The site on this RidA family protein posed a problem of grip. Its center was a helical face rich in alanine, whose methyl groups offer little to bury, and its edges were charged and polar groups that give up water only at a cost. The binder was a helical miniprotein of 94 residues. All structures here were modeled, and every effect on binding is a prediction from them, not a measurement.

Target sequence: MTSATIVRTNQKKNYSDSVEHNGVVYLRGCTPDDRSGDLADQTRQVLAGLDALLAAAGTSKSALLSATIYLRDIDEREKMNQLWSEWVDSNNVPARATVGVSGLGTSDCRIEISVTAAKLG

Starting binder: GLREELEELVGGDELSEEVLRSLLERYSAEELVEVLAEVLRRQGREYPEEAFRAFSEAMASPFFSPEAKVRIAAAFLKGLREHARRKARRRAAR

The predicted pose of the binder on its target:
């Protein structure tokens, strides 16, 4: 059995930006930096933020394994889906769940996404 | 110039967001990405091509403030350092 090294990158008091184990990368939840806009604006920020987090972990959206999307208002799911479909690698679509939640980190946060990905190289 | 400063950041022990902020005030994000790619190539540093492309796209994004781009670049450089350490650990374990 190969030793299973855990690599934690950019570790903070209560979370790490990424954790790698057995070739799988687990990313922290991604939320928008600027929460003044509508769902579409916040979704664009989160998807770009996922690209940045994946890149820093040595991987990309073509290697996504799973995604959980948290929406403050589940009735906005189809608006989010339009942007997701434009962003996701259509040949490598992850296992996904989308759920409505009663709250996110702040009252103006409309979306958070948490993903896992396979490590590249 | 930008190349020499990036070479020092990539090769240094400590990553300074202050230095990155100074660079992004003087050079565009596009210039930083292009020169970083050249620095990595010249140093023979391997990094997954798809991951570097994703970094490039994030740095070009209109959805990030200049300060957010400093954080993104810092996180990417930390990832580069960890990738090199991972390869070194795998060699040493043989």
């Amino acid at each position: 059995m190969t030793s299973a090294t855990i690599v934690r990158t950019n570790q903070k008091k209560n979370y790490s930006d990424s954790v790698e184990h057995n070739g799988v990368v687990y990313l922290r939840g991604c939320t928008p930096d600027d929460r003044s806009g509508d769902l579409a604006d916040q979704t664009r920020q989160v998807l770009a933020g996922l690209d940045a987090l994946l890149a820093a972990a040595g991987t990309s959206k073509s290697a996504l394994l799973s995604a959980t999307i948290y929406l403050r208002d589940i009735d906005e799911r189809e608006k989010m889906n339009q942007l997701w479909s434009e962003w996701v690698d259509s040949n490598n679509v992850p296992a996904r769940a989308t759920v409505g939640v009663s709250g996110l980190g702040t009252s103006d946060c409309r979306i958070e996404i948490s993903v896992t990905a396979a490590k590249l190289g | 110039g930008l190349r020499e400063e990036l070479e020092e950041l990539v090769g240094g022990d400590e990553l300074s967001e202050e230095v990155l902020r100074s660079l992004l005030e003087r050079y565009s994000a596009e210039e930083l990405v292009e020169v970083l790619a050249e620095v990595l190539r010249r140093q023979g540093r391997e990094y997954p091509e798809e991951a570097f492309r994703a970094f490039s796209e994030a740095m070009a994004s209109p959805f990030f403030s200049p300060e957010a781009k400093v954080r993104i670049a810092a996180a990417f450089l930390k990832g580069l350092r960890e990738h090199a350490r991972r390869k070194a650990r795998r060699r040493a374990a043989r």

The starting binder, the first working design, met the target through helices 4 and 5 and the loop preceding each.

## Design 1: Phe63→Leu and Arg86→Gln

Relative to the starting binder, Phe63→Leu and Arg86→Gln made the predicted interaction stronger. In the loop between helices 4 and 5, Phe63 had rested on target Arg44 and Gln45; the smaller leucine kept only Arg44. On helix 5, Arg86 had formed a salt bridge with target Glu20 and a hydrogen bond to the Gly121 backbone, whereas glutamine only grazed that area. Binder Ala58 left target Ala52, and binder Glu57 was no longer close to the like-charged target Asp51. Relief of that repulsion may have helped, though the contacts offered no clear explanation. Both substitutions were carried forward.

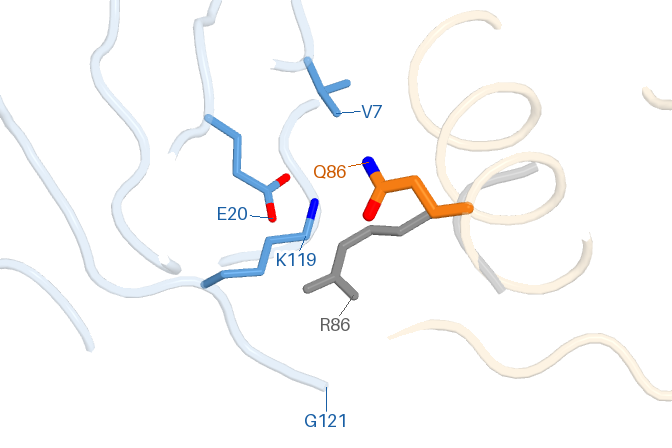
Arg86→Gln, with the old side chain in gray, the new in orange, and target Val7, Glu20, Lys119 and Gly121 in blue. These views use one predicted model apiece and draw its polar contacts as dashes; some don't hold up in repeat predictions, and the text doesn't count them.

## Design 2: Glu50→Lys and Leu63→Gln

Had Glu50→Lys and Leu63→Gln been adopted, the target would have been held far more weakly, by prediction. Glu50 on helix 4 had hydrogen-bonded to target Ser62, and Leu63 had lain against target Arg44. The variant could not be placed reliably, so neither the charge reversal nor the more polar loop could be singled out. Design 1 remained the working design.

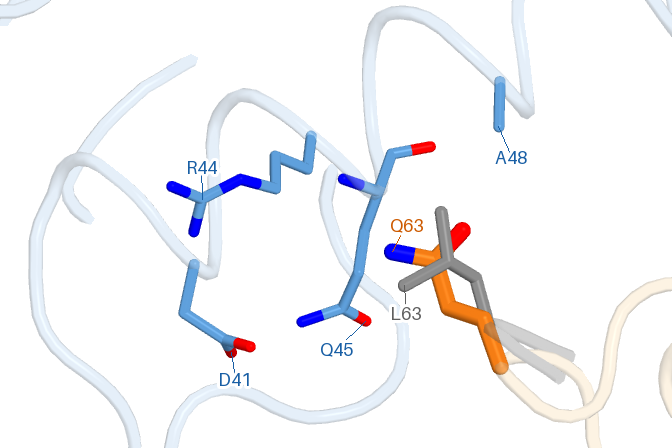
Leu63→Gln, superimposed on the earlier complex, with target Asp41, Arg44, Gln45 and Ala48.

## Design 3: Leu63→Ile and Glu82→Arg

For Leu63→Ile with Glu82→Arg, the computed consequence was that binding roughly held. Isoleucine, a hydrocarbon of leucine's size, kept the contact with target Arg44. On helix 5, Glu82 had touched target Val7; arginine instead paired with target Glu20 and hydrogen-bonded to Thr9 and the Ala57 backbone. These gains may have been offset, since binder Phe76 left target Ala55 and binder Arg90 approached the similarly positive target Lys119. Neither substitution was kept.

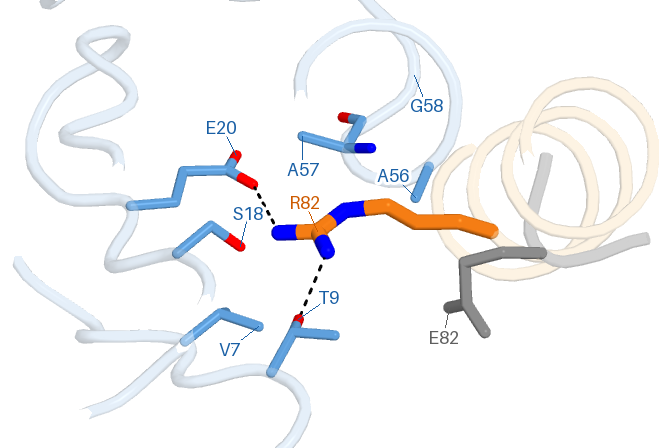
Glu82→Arg near target Val7, Thr9, Glu20 and Ala57, with the previous binder overlaid on the new complex.

## Design 4: Arg71→Tyr and Glu82→Phe

Given Arg71→Tyr and Glu82→Phe, predicted binding dropped steeply. Both put aromatic rings in place of charges on helix 5. Arg71 had made a salt bridge with target Asp33, which neutral tyrosine cannot reproduce, and Glu82 had met target Val7. Loss of the ion pair was a plausible cause, but no trustworthy complex emerged to confirm it. The pair was discarded.

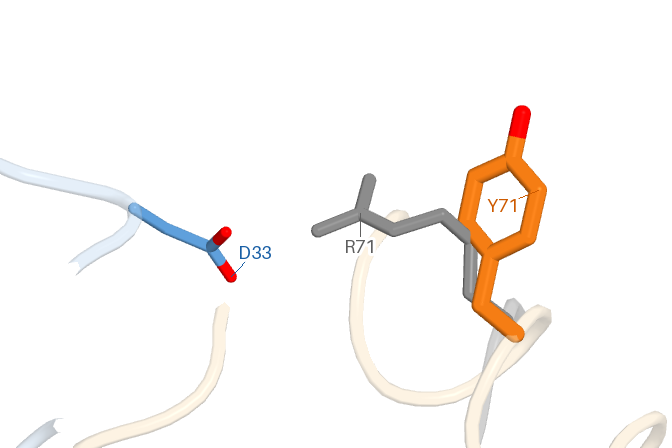
Arg71→Tyr, superimposed on the earlier complex, with target Asp33.

## Design 5: Phe76→Ile and Lys78→Glu

In the Phe76→Ile, Lys78→Glu variant, modeled recognition of the target was much poorer than in the working design. On helix 5, Phe76 had covered target Ala55, and Lys78 had hydrogen-bonded to target Asn10. Isoleucine has less reach than the ring, and glutamate cannot donate a hydrogen bond as lysine does. Either might have mattered, as the variant's placement was uncertain, and neither was retained.

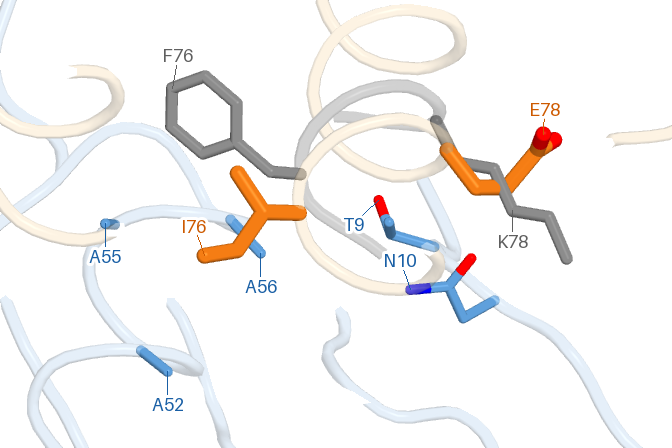
Phe76→Ile and Lys78→Glu with target Thr9, Asn10, Ala52, Ala55 and Ala56.

## Design 6: Glu50→Val and Ala51→Gly

Compared with the working design, Glu50→Val and Ala51→Gly made the predicted interaction weaker. Position 50 lost its hydrogen bond to target Ser62, position 51 lost its contacts with target Ala55 and Gly58, and the binder sat differently. Valine and glycine both favor helices less than the residues they replaced, so helix 4 may also have loosened. Design 1 stayed in place.

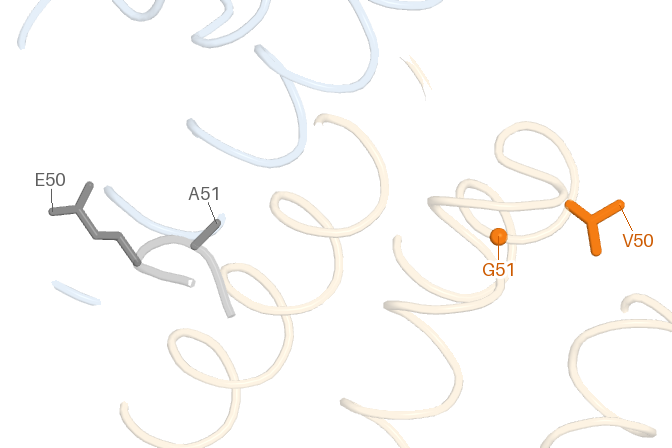
Glu50→Val and Ala51→Gly, with the previous binder overlaid on the new complex and no target residue near enough to draw.

## Design 7: Ala54→Glu and Phe55→Leu

Were Ala54→Glu and Phe55→Leu adopted, the expected hold on the target would be far weaker. Both helix 4 residues had only brushed the target helix. Glu54 gained hydrogen bonds to target Ser60 and the backbone of Lys61 and Ser62, but brought its negative charge near target Asp89. Leu55 made no lasting contact, and binder Phe76 left target Ala55. Repulsion and lost packing may have outweighed the new bonds. The variant was set aside.

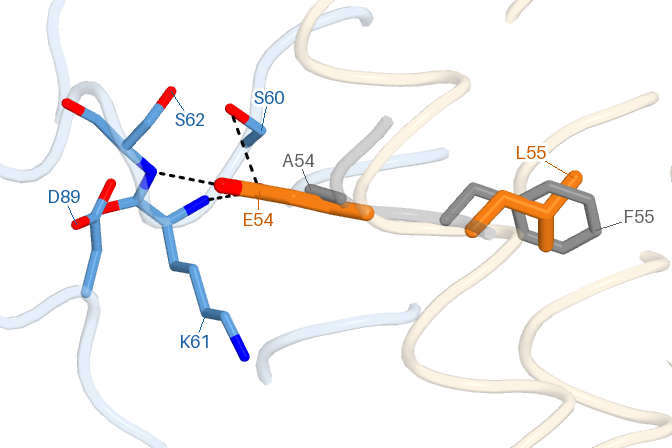
Ala54→Glu and Phe55→Leu with target Ser60, Lys61, Ser62 and Asp89, the previous binder overlaid on the new complex.

## Design 8: Tyr47→Ala and Glu50→Gln

With Tyr47→Ala and Glu50→Gln, the predicted consequence was that binding improved. Tyr47, in the loop before helix 4, had hydrogen-bonded to the target backbone at Ala55, Ala56 and Gly58; alanine had no consistent partner. Position 50 exchanged its hydrogen bond to target Ser62 for contact with target Leu120.

In this model, binder Leu63 lay against target Glu86 and Trp87, and binder Glu57 paired with target Lys61. Removing a bulky ring and a charge may have let the binder settle more favorably, though the local contacts alone did not explain the gain. This became the working design.

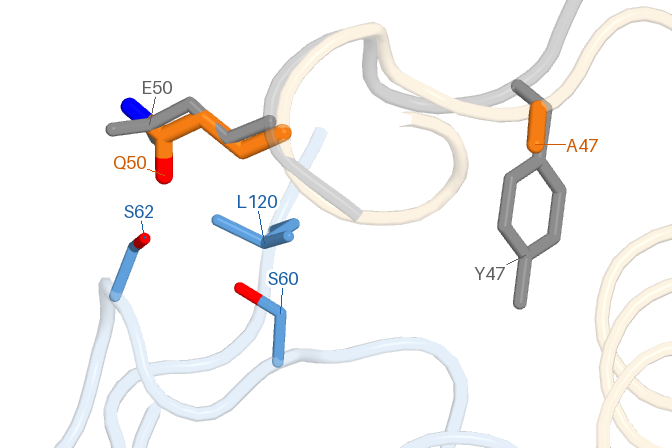
Glu50→Gln and Tyr47→Ala with target Ser60, Ser62 and Leu120, the previous binder overlaid on the new complex.

## Design 9: Leu63→Tyr and Phe64→Val

Modeled binding, given Leu63→Tyr and Phe64→Val, fell sharply. Position 63 moved from target Glu86 and Trp87 to Arg44 and Gln45. Its loop neighbor Phe64 had spanned target Leu47, Ala48 and Asp51, but valine scarcely reached Ala48. The binder shifted: its Ala51 gained target Gly58 and Thr59, its Ile72 and Ala75 lost contacts on the target helix, and its Glu57 again neared target Asp51. Thinner packing and renewed repulsion probably contributed. Design 8 remained the working design.

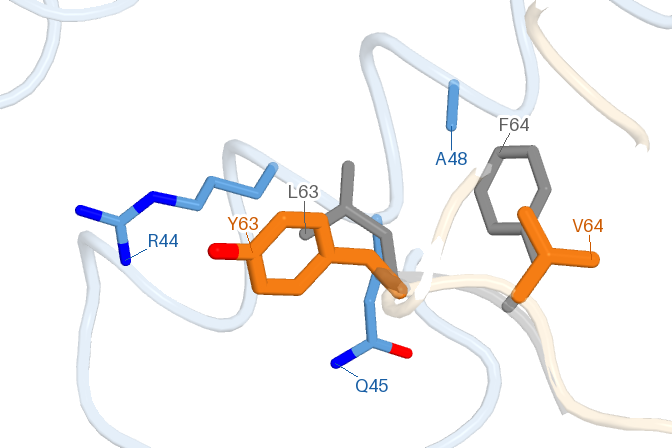
Leu63→Tyr and Phe64→Val with target Arg44, Gln45 and Ala48, the previous binder overlaid on the new complex.

## Design 10: Glu57→Ser and Leu63→Ile

In the variant bearing Glu57→Ser and Leu63→Ile, predicted recognition was far poorer. Serine on helix 4 could not replace the salt bridge to target Lys61. Isoleucine had been tolerated beside target Arg44 in design 3, but its branch near the backbone may have suited target Glu86 and Trp87 less. No dependable arrangement was found to separate these possibilities, and both substitutions were dropped.

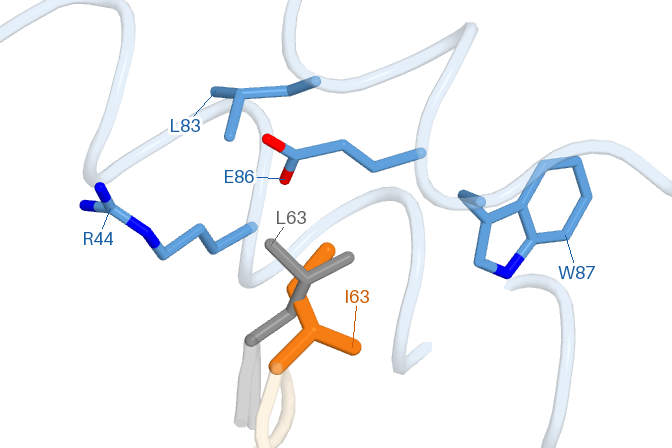
Leu63→Ile with target Arg44, Leu83, Glu86 and Trp87.

## Design 11: Leu63→Ile and Ala68→Arg

Relative to the working design, Leu63→Ile and Ala68→Arg made the computed interaction much weaker. Ala68 on helix 5 had lightly touched target Ala48, where a long, charged arginine might crowd the interface. Isoleucine could also have disturbed the loop's fit on target Glu86 and Trp87. The new contacts were unresolved, and the working design stood.

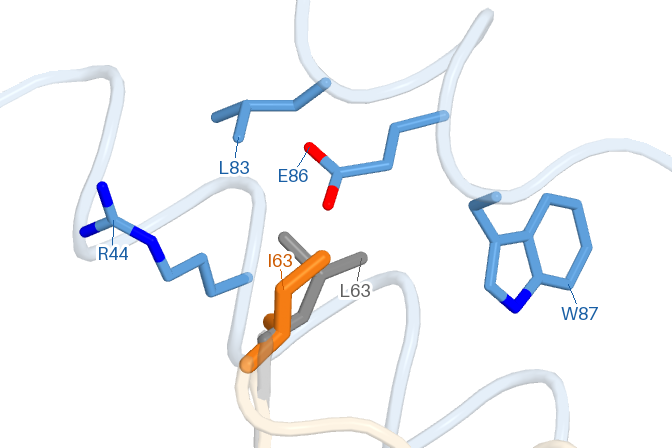
Leu63→Ile, superimposed on the earlier complex, with target Arg44, Leu83, Glu86 and Trp87.

## Design 12: Leu63→Asp and Ala75→Tyr

With Leu63→Asp and Ala75→Tyr in place, the target was predicted to be held far more loosely. In the earlier geometry, aspartate would have faced the negative target Glu86, and tyrosine on helix 5 would have needed room where a methyl group met target Ala52. Repulsion and crowding remained inferences, since the binder found no convincing position. Neither change was kept.

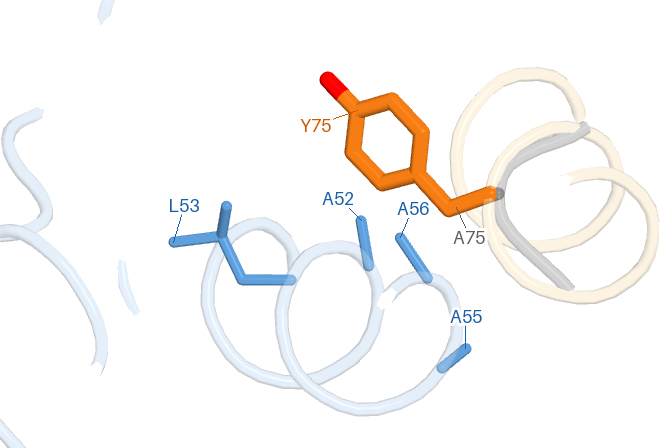
Ala75→Tyr, superimposed on the earlier complex, with target Ala52, Leu53, Ala55 and Ala56.

## Design 13: Pro48→Ile and Leu63→Phe

Given Pro48→Ile and Leu63→Phe, expected binding dropped greatly. Pro48 had rested on target Leu120, and its ring may have stiffened the loop before helix 4. Phenylalanine had occupied position 63 at the start, but might have fitted less well against target Glu86 and Trp87. The model was too uncertain to decide, and the pair was rejected.

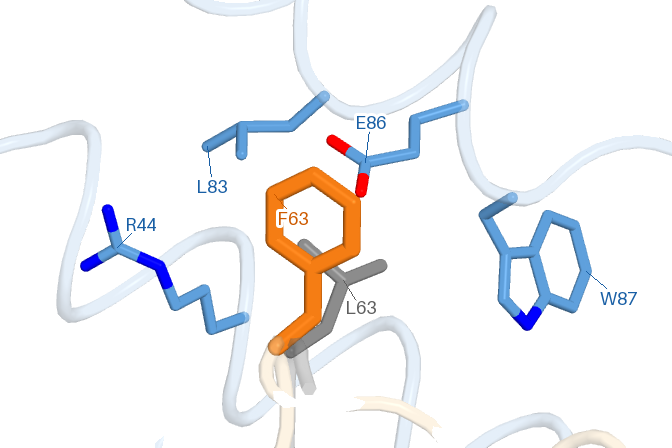
Leu63→Phe, superimposed on the earlier complex, with target Arg44, Leu83, Glu86 and Trp87.

## Design 14: Leu63→Gln and Gln86→Trp

In the Leu63→Gln, Gln86→Trp variant, computed recognition was far below that of the working design. A polar amide replaced the hydrocarbon against target Trp87, and a large ring replaced a helix 5 residue that had only skimmed target Val7, Glu20 and Lys119. As in design 2, glutamine at 63 came without a reliable complex, hinting at a need for nonpolar character there. The working design was unchanged.

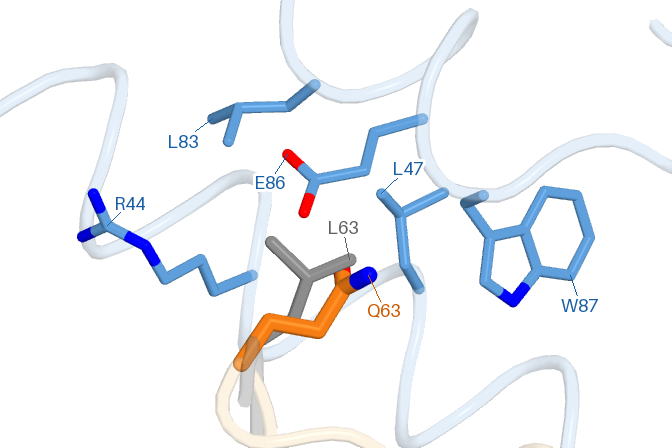
Leu63→Gln, superimposed on the earlier complex, with target Arg44, Leu47, Leu83, Glu86 and Trp87.

## Design 15: Glu57→Val and Ile72→Leu

Against the working design, Glu57→Val and Ile72→Leu made the modeled interaction far weaker. Glu57 had paired with target Lys61, and Ile72 on helix 5 had nestled among target Ala48, Asp51 and Ala52. The binder took up another orientation, in which neither replacement kept steady contact. The lost charge, the altered branching or both may have been responsible. Neither went forward.

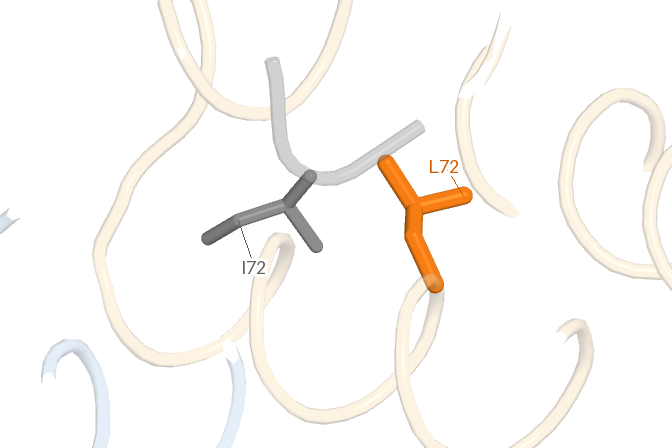
Ile72→Leu, with the previous binder overlaid on the new complex and no target residue near enough to draw.

## Design 16: Leu63→Ala and Ala75→Ser

Had Leu63→Ala and Ala75→Ser been adopted, the predicted hold would have been much weaker. Alanine removed most of the side chain that had reached target Glu86 and Trp87, while serine added a hydroxyl where the binder had met target Ala52. Both plausibly reduced nonpolar burial, although no credible complex was obtained. The pair was not kept.

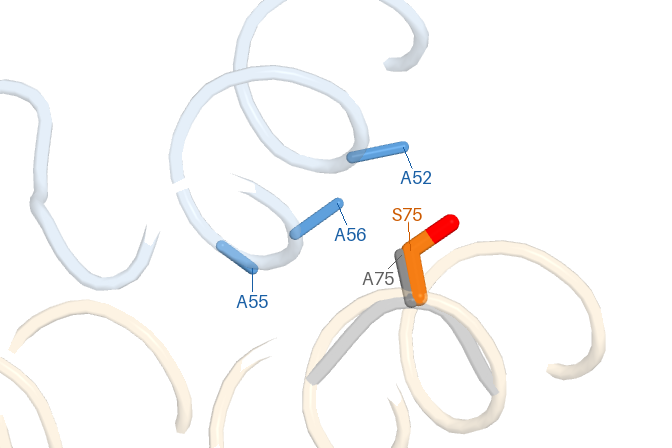
Ala75→Ser, superimposed on the earlier complex, with target Ala52, Ala55 and Ala56.

## What the predictions favored

Design 8 was the best overall, with predicted binding far better than at the start. It carried Tyr47→Ala, Glu50→Gln, Phe63→Leu and Arg86→Gln.

Final binder: GLREELEELVGGDELSEEVLRSLLERYSAEELVEVLAEVLRRQGREAPEQAFRAFSEAMASPLFSPEAKVRIAAAFLKGLREHARQKARRRAAR

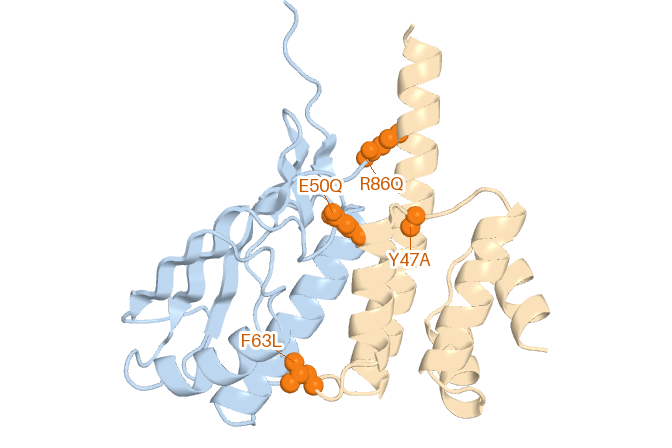
The whole final complex, with the target in pale blue, the binder in pale orange and the side chains that differ from the start as orange spheres.

Substitutions always came in pairs, so preferences at single positions were inferred. The predictions favored close nonpolar cover of the target helix: a broad ring at binder position 64 over target Leu47 and Ala48, isoleucine at 72 between Ala48 and Ala52, a small alanine at 75 against Ala52, and phenylalanine at 76 on Ala55. Around this core they favored binder Leu63 against target Trp87, binder Pro48 and neutral Gln50 on target Leu120, and small residues at binder positions 47 and 54. Two salt bridges completed the interface, from binder Glu57 to target Lys61 and from binder Arg71 to target Asp33.

The predictions disfavored variants that removed either bridge, shrank the binder's rings at 64 or 76, put polar or very small groups at 63, added bulk at 68 or 75, or brought an acid near target Asp51 or Asp89. Overall, they favored snug packing and complementary charge over additional hydrogen bonds.